Scientist: The target is bacterial imidazole glycerol phosphate synthase subunit HisH: MKRPDELILIDTGVANTASIMGALARAGVRRVSASNDPERVARAERVVLPGVGAFAAAMERLERDGLDQALRERVLADRPLLAVCLGLQLLGTASLESPRARGLGIVDLVARPLAADSGRLPRPQQGWNRVDADTRCRLLGSGWAAFANGYGFTERPTGFGVATSDYGGRFVAGLERGALVACQFHPELSGEYGAELLRRFVAVRSTVLSSVPSAPAALAVGGGR

The starting binder is: FSATLLIAELDNGELVINLVAPPEVSQEEILEAMAETADVMLDILEEYDEEIDEDSSDEEVLEFLRESARRLAEETGFKAKAFFKGEEIEVN

The predicted pose of the binder on its target:
Amino acid sequence: MKRPDELILIDTGVANTASIMGALARAGVRRVSASNDPERVARAERVVLPGVGAFAAAMERLERDGLDQALRERVLADRPLLAVCLGLQLLGTASLESPRARGLGIVDLVARPLAADSGRLPRPQQGWNRVDADTRCRLLGSGWAAFANGYGFTERPTGFGVATSDYGGRFVAGLERGALVACQFHPELSGEYGAELLRRFVAVRSTVLSSVPSAPAALAVGGGR
Amino acid sequence: FSATLLIAELDNGELVINLVAPPEVSQEEILEAMAETADVMLDILEEYDEEIDEDSSDEEVLEFLRESARRLAEETGFKAKAFFKGEEIEVN
């Protein structure tokens, strides 16, 4: 049994990341390092993209450091990536929070204001909500999670395992494909439900947990990765 | 900072608990407050899921909401308000 290698938590220079670093350590990660170096991100066994700041500002920071390309390449190579809160929205193509900014383009969705029962519920959502994971999810489970968001994806992406929540209208609480998993909630604040997601992510092996084989079913080419 | 915990059973039977804070409260302060209150909020949400269903009477739901709002206020120190079918209910 091999222990996980270094996990890189992406540092865009403005995030308070102590809470999620602590949660990753409790999930069994021996070495958690914050970094904005795209070469370290490319080499790391596991990468976490945290939710920080506004959509446009976060994308500008990623692009400034070349992290946008490093993240796209990681997902294309089906190597472990966890995106959290704003990080989930950055995977999309755009956000109505900042309509002129472009996202990473990994998920063909645009982040939109939560419906919030046609504005009858408080916005942003700041509380606990039920997460219902579909049967395709191997990392995301069903349970109660802590949310602090006013925007999200309100359409279901194709080609992903999806978890949904309802805040006066349905939204994507999380999605996964292969070694990519992302959540709109804060797993570091979501009790045992969140801790279990982090433990599962730490255990991801791209050839075992990939939902998209890199070769025909007889033997996946990615099995030798 | 001062905040209000809103606990509501919506028309469709779902329960929401939301922390509503003044606009000057930072996102970090909101997240810290959510972390400090997580245990009582989760307990209430899990109890609701176990004890309340579509066969529960209005009076059972109202009693649950009142007790839950009281627990929220007592354990968190924040004010708590309860809503049933879109209307605020008396908690005290």

Colleague: All structures and binding effects here are computational inferences, not observations.

Scientist: Take methionine 34 to arginine in the binder. Is the prediction stronger binding, weaker, or no change?

Colleague: Much weaker. Met34, on the binder's first helix, rests against the target's Gln126, Gly127 and Ala146. The arginine mutant has no reliable pose, plausibly because a charge is costly to bury there.

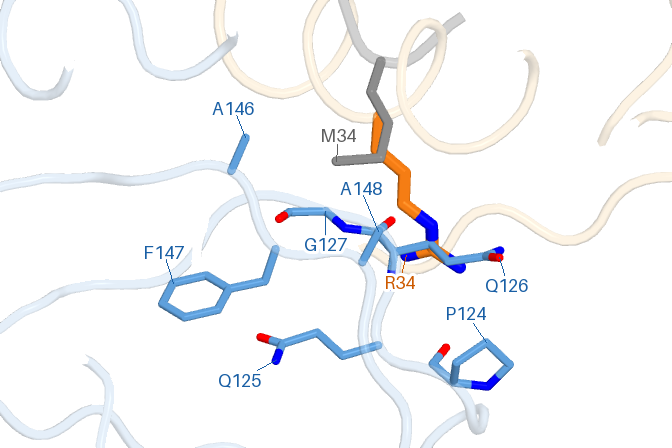
Methionine 34 to arginine, overlaid on the earlier pose near target Gln126, Gly127 and Ala146, with the old side chain gray, the new orange and target residues blue. Only one of the repeated predictions is pictured each time, with dashes for its possible hydrogen bonds; the discussion ignores those that don't recur across predictions.

Scientist: Do glutamine 27 to methionine and alanine 38 to valine together help or hurt?

Colleague: They're predicted to hurt badly. On that same helix, Gln27 grazes target Ala148 and Ala38 sits against target Trp128. The mutant's placement is uncertain, and I can't tell which mutation is responsible.

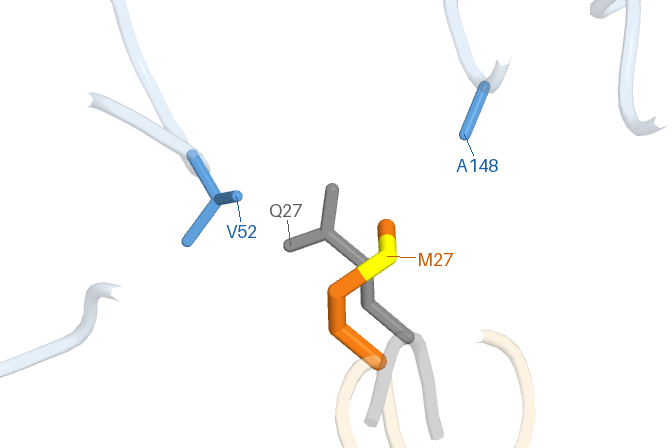
Glutamine 27 to methionine, near target Val52 and Ala148.

Scientist: Would methionine 34 to tryptophan hurt binding?

Colleague: Yes, severely, by prediction. Again there's no dependable pose. Tryptophan is hydrophobic, so that alone seems insufficient: the spot by target Gly127 and Ala146 probably needs methionine's slim, flexible shape.

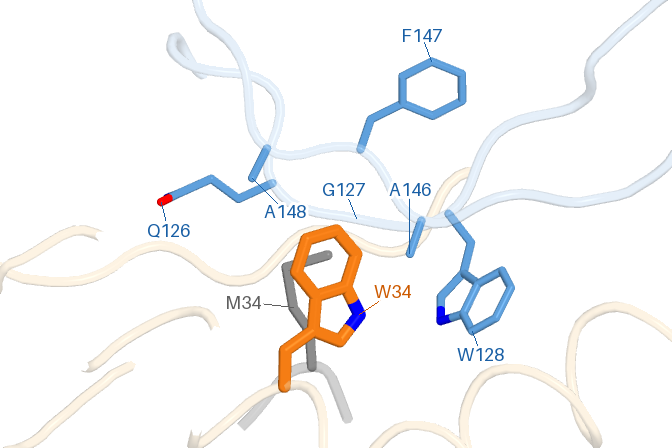
Methionine 34 to tryptophan, near target Gln126, Gly127 and Ala146.

Scientist: Leucine 31 to threonine: stronger, weaker or unchanged?

Colleague: Weaker in the model. Leu31, also on the first helix, lies against the target's His186 and Leu189. Threonine only brushes Leu189, and is likely too short and polar to cover that patch.

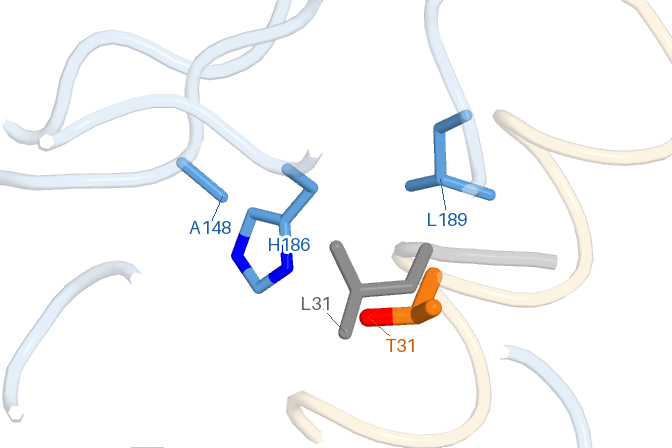
Leucine 31 to threonine, near target His186 and Leu189.

Scientist: Does isoleucine 30 to threonine, with methionine 34 to phenylalanine, help or hurt?

Colleague: It's expected to hurt a great deal. Ile30 and Met34, a helical turn apart, both touch target Gln126, and the mutant finds no convincing pose. Another rigid ring at 34 is suspect, but threonine could contribute too.

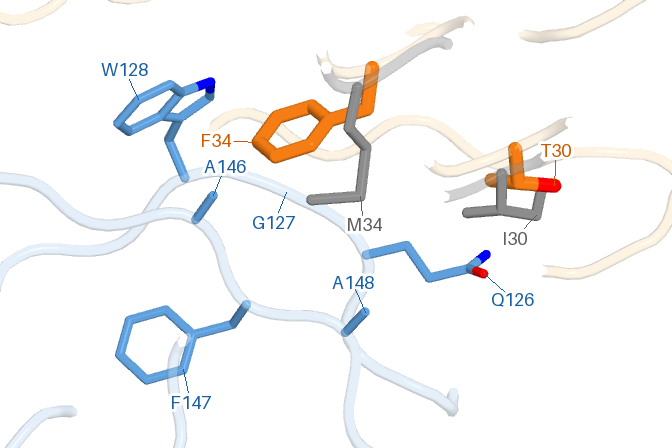
Methionine 34 to phenylalanine and isoleucine 30 to threonine, near target Gln126, Gly127 and Ala146.

Scientist: Would isoleucine 30 to threonine hurt alongside leucine 31 to histidine?

Colleague: Yes, the predicted loss is large, with no trustworthy pose. Both mutations make hydrophobic contact residues more polar, which may undermine packing on target Gln126, His186 and Leu189.

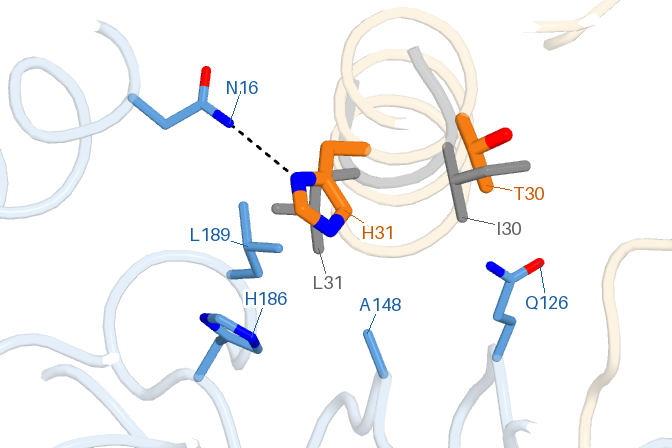
Leucine 31 to histidine and isoleucine 30 to threonine, near target Gln126, His186 and Leu189.

Scientist: Where do valine 16 to isoleucine and tyrosine 48 to phenylalanine fall: stronger, weaker or unchanged?

Colleague: Stronger, as modelled, so this mutant becomes the incumbent. On the binder's second strand, Val16 skims target Leu121, while the longer isoleucine packs against target Asn129. Position 48, on the first helix, has no stable target contact either way, though neighboring Asp49 now leans on target Trp144. Better packing is plausible, but neither mutation can be credited alone.

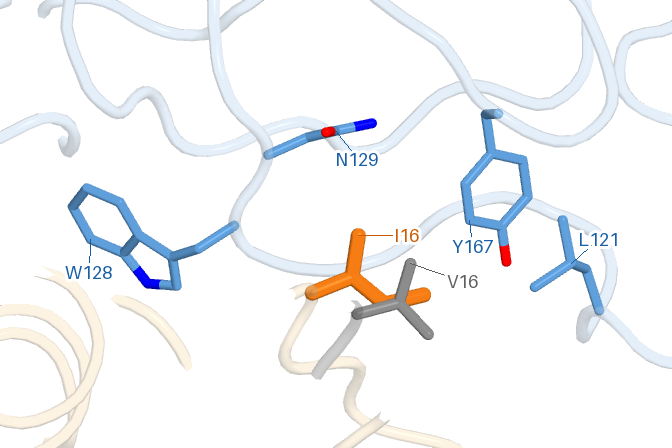
Valine 16 to isoleucine, near target Leu121, Asn129 and Tyr167.

Scientist: On that incumbent, do glutamate 14 to aspartate and leucine 45 to tyrosine help or hurt?

Colleague: They hurt, in the prediction. Glu14, on the second strand, touches target Arg130, while the shorter aspartate has no lasting contact. Tyr45 keeps leucine's packing between the first helix and target Trp128 and Trp144, and hydrogen-bonds to Trp128's backbone. But the binder's Ile16 and Asp49 lose their new packing, so that bond may come at a price.

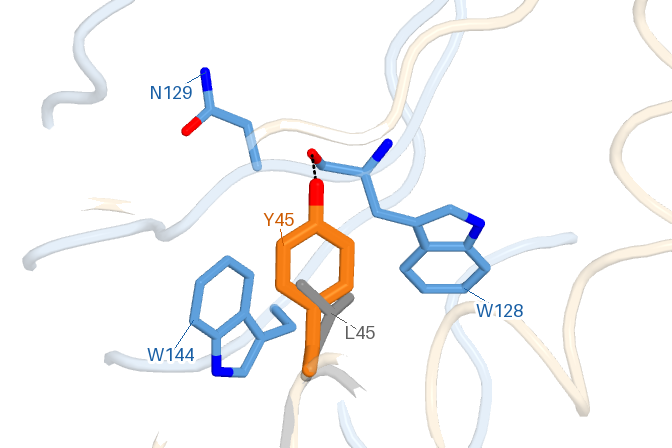
Leucine 45 to tyrosine, near target Trp128 and Trp144.

Scientist: Would leucine 31 to lysine with aspartate 49 to phenylalanine hurt?

Colleague: Yes, binding is predicted to weaken. Lys31 keeps target Leu189 but loses His186. Asp49 forms a salt bridge with target Arg130 and a hydrogen bond with Trp144; phenylalanine can make neither and simply rests on Arg130. Either loss could matter.

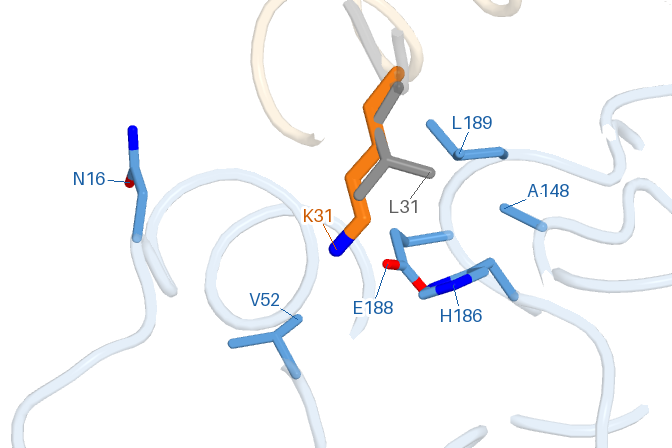
Leucine 31 to lysine, near target His186 and Leu189.

Scientist: Asparagine 18 to glutamine plus alanine 35 to isoleucine: stronger, weaker or unchanged?

Colleague: Computed to be weaker. Gln18, on the second strand, keeps asparagine's hydrogen bond to target Gln126's backbone but shifts its packing to Tyr167. On the helix, Ile35 presses on target Leu189, which alanine hardly reaches. Binder Ile16 and Asp49 lose packing again, so the added bulk may shift the fit.

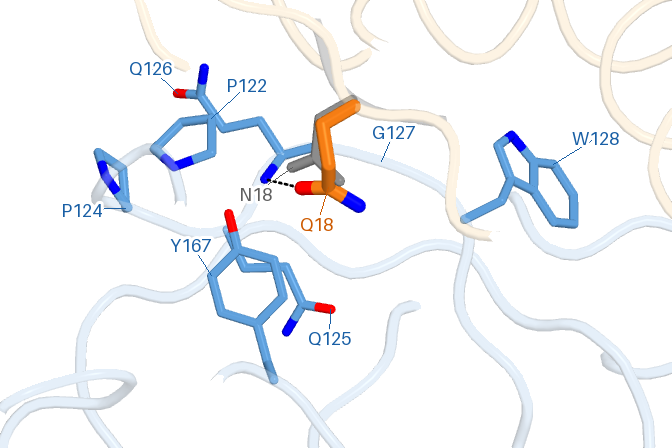
Asparagine 18 to glutamine, near target Gln126 and Tyr167.

Scientist: Do glutamate 28 to asparagine and leucine 45 to valine help or hurt?

Colleague: Neither, by prediction, so the incumbent stays. Helix position 28 only skims the target around Ala15 and Asn16 with either residue. Val45 loses target Trp128 but keeps Trp144, which may be enough.

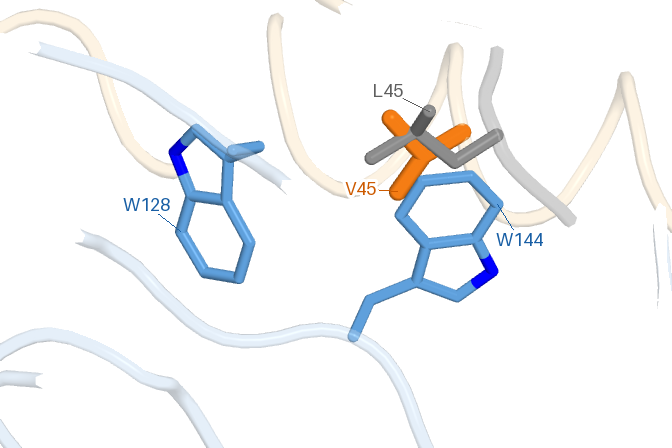
Leucine 45 to valine, near target Trp128 and Trp144.

Scientist: Would glutamate 14 to leucine with leucine 19 to isoleucine hurt?

Colleague: No real effect is expected. Leu14 still touches target Arg130 and removes a negative charge near target Asp132. Strand residue 19 hydrogen-bonds to target Gln126 through its backbone, which isoleucine preserves. The packing at Ile16 and Asp49 disappears here too, so that loss doesn't always mean a worse design.

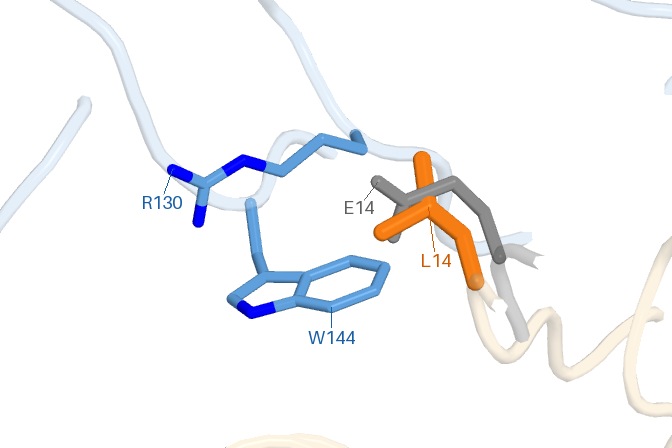
Glutamate 14 to leucine, near target Arg130 and Trp144.

Scientist: Glutamate 74 to lysine: stronger, weaker or unchanged?

Colleague: Essentially unchanged in the model. This position, on the binder's second helix, makes no sustained target contact with either charge. Binder Gln27 gains a hydrogen bond to target Ala148's backbone, without evident benefit.

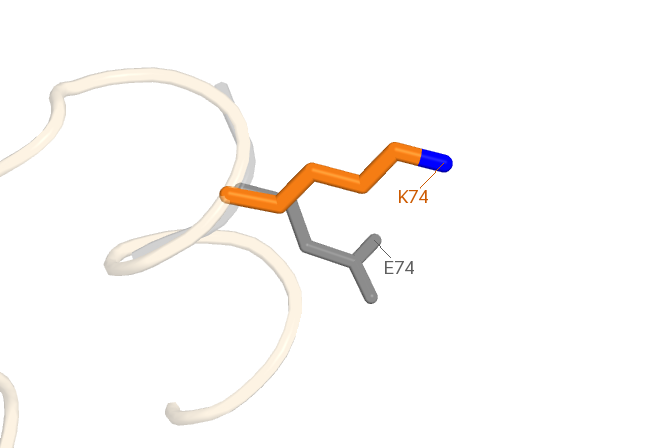
Glutamate 74 to lysine, with no target residue close enough to draw.

Scientist: Do isoleucine 30 to glutamine and alanine 38 to leucine help or hurt?

Colleague: They're predicted to hurt greatly. Gln30 trades packing on target Gln126 for a hydrogen bond. Leu38 keeps target Trp128, adds a backbone hydrogen bond to it and reaches Ala146. Binder Asp49 loses its packing on target Trp144, but the contacts don't explain so large a drop.

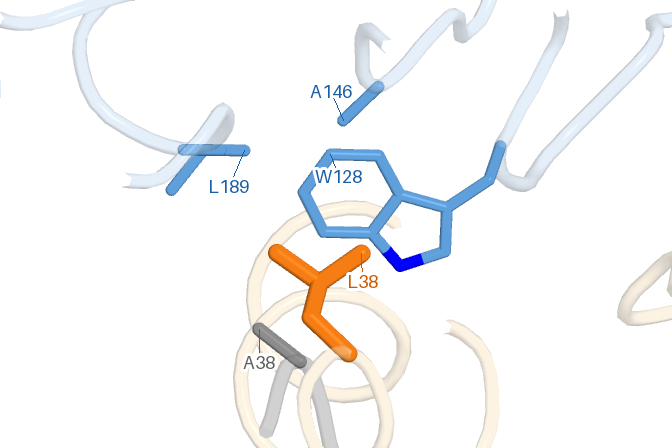
Alanine 38 to leucine, near target Trp128 and Ala146.

Scientist: Would methionine 41 to valine hurt?

Colleague: No, it's predicted to help, and this is the new incumbent. Both residues pack from the first helix onto target Trp128. With valine, binder Met34 also reaches Trp128, Leu42 meets target Ser190, and Gln27 hydrogen-bonds to target Gly53's backbone, although Asn18 lets go of target Gln126. The shorter side chain may let the helix settle more snugly.

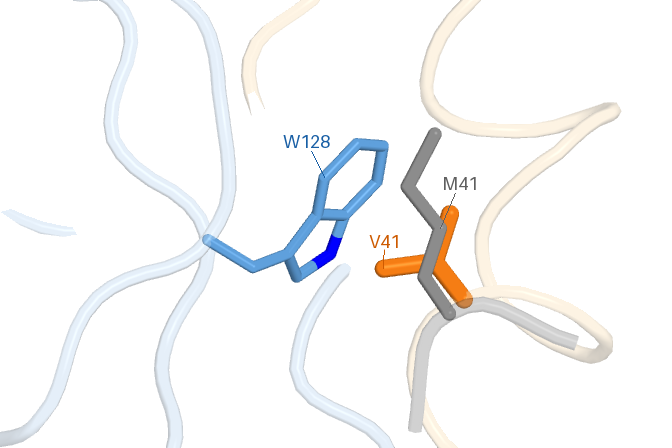
Methionine 41 to valine, beside target Trp128.

Scientist: Now alanine 8 to asparagine with glutamate 14 to asparagine: stronger, weaker or unchanged?

Colleague: Predicted stronger, so both join the incumbent. Asn8, on the first strand, just reaches target Leu121, where alanine has no stable contact. Asn14 swaps packing on target Arg130 for a hydrogen bond to Asn129. Binder Ile16 gains target Leu121, Ile17 packs on Trp128, and Asn18 regains Gln126's backbone. The second strand appears better seated, though I can't separate the mutations.

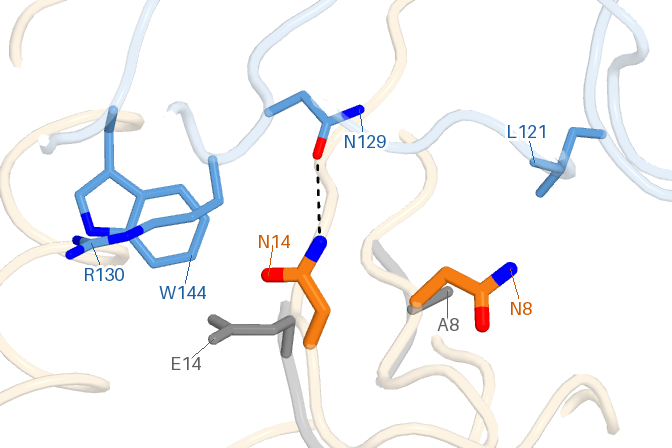
Glutamate 14 to asparagine and alanine 8 to asparagine, near target Leu121, Asn129 and Arg130.

Scientist: Does alanine 38 to tryptophan help or hurt?

Colleague: Neither, as computed, so alanine stays. Tryptophan keeps target Trp128 and adds Ala145, Ser190 and Gly191. However, binder Leu42 and Leu45 come off Trp128, and Leu42 off Ser190, so gains and losses may cancel. Size alone seems unlikely to explain the earlier valine and leucine mutants, which also carry other mutations.

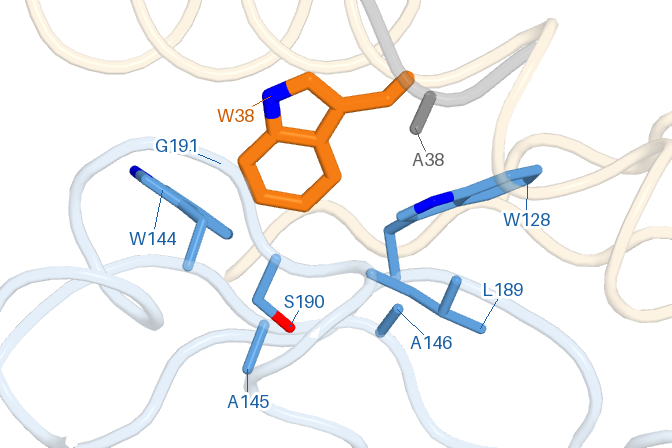
Alanine 38 to tryptophan, near target Trp128, Ala145, Ser190 and Gly191.

Scientist: Would threonine 37 to asparagine with phenylalanine 78 to tyrosine hurt?

Colleague: No, the predicted effect is negligible. Thr37, on the first helix, has a glancing contact with target Trp128 that asparagine lacks, and loop position 78 has no persistent target contact either way. Binder Ala38 loses its packing on Trp128, apparently at little cost.

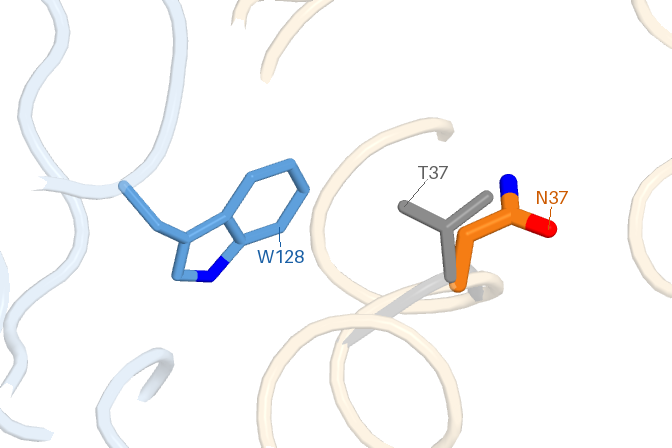
Threonine 37 to asparagine, beside target Trp128.

Scientist: Which design is best overall?

Colleague: The incumbent, carrying alanine 8 to asparagine, glutamate 14 to asparagine, valine 16 to isoleucine, methionine 41 to valine and tyrosine 48 to phenylalanine. It has a confidently modelled interface and is predicted to bind far better than the start.

Its sequence is: FSATLLINELDNGNLIINLVAPPEVSQEEILEAMAETADVVLDILEEFDEEIDEDSSDEEVLEFLRESARRLAEETGFKAKAFFKGEEIEVN

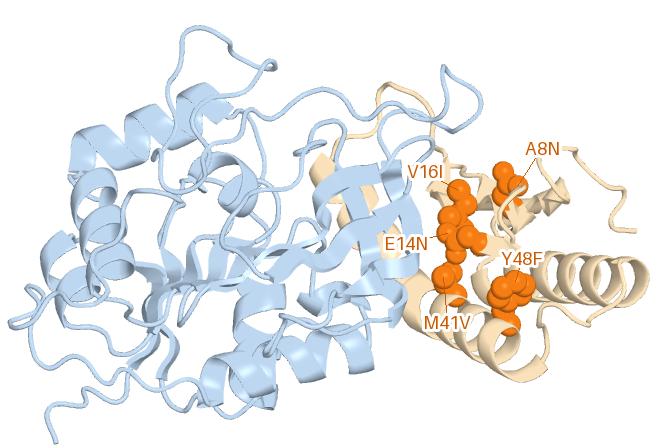
The whole final complex, with the target pale blue, the binder pale orange and side chains that differ from the start as orange spheres.

Scientist: So what does this target want from a binder?

Colleague: The predictions favor a strand and a helix meeting the target around Gln126 to Arg130. On the strand, binder Ile17 and Leu19 pair backbone to backbone with target Trp128 and Gln126, and Asn18 adds a hydrogen bond. Hydrophobic Ile16 covers target Leu121, Asn129 and Tyr167, Val20 rests on Pro122, and polar Asn14 hydrogen-bonds to Asn129.

On the helix, they favor flexible methionine at 34, leucine at 31 against target His186, and compact valine at 41. Ala38, Leu42 and Leu45 complete a hydrophobic face over target Trp128, while acidic Asp49 engages Arg130 and Trp144.

They argue against charge or a large ring at 34, and threonine at 31. Polar residues at 30 and loss of the acid at 49 also look risky, though those appear only in paired mutants. Extra bulk at 38 brings no predicted gain, and new contacts seem to help little when they displace existing ones.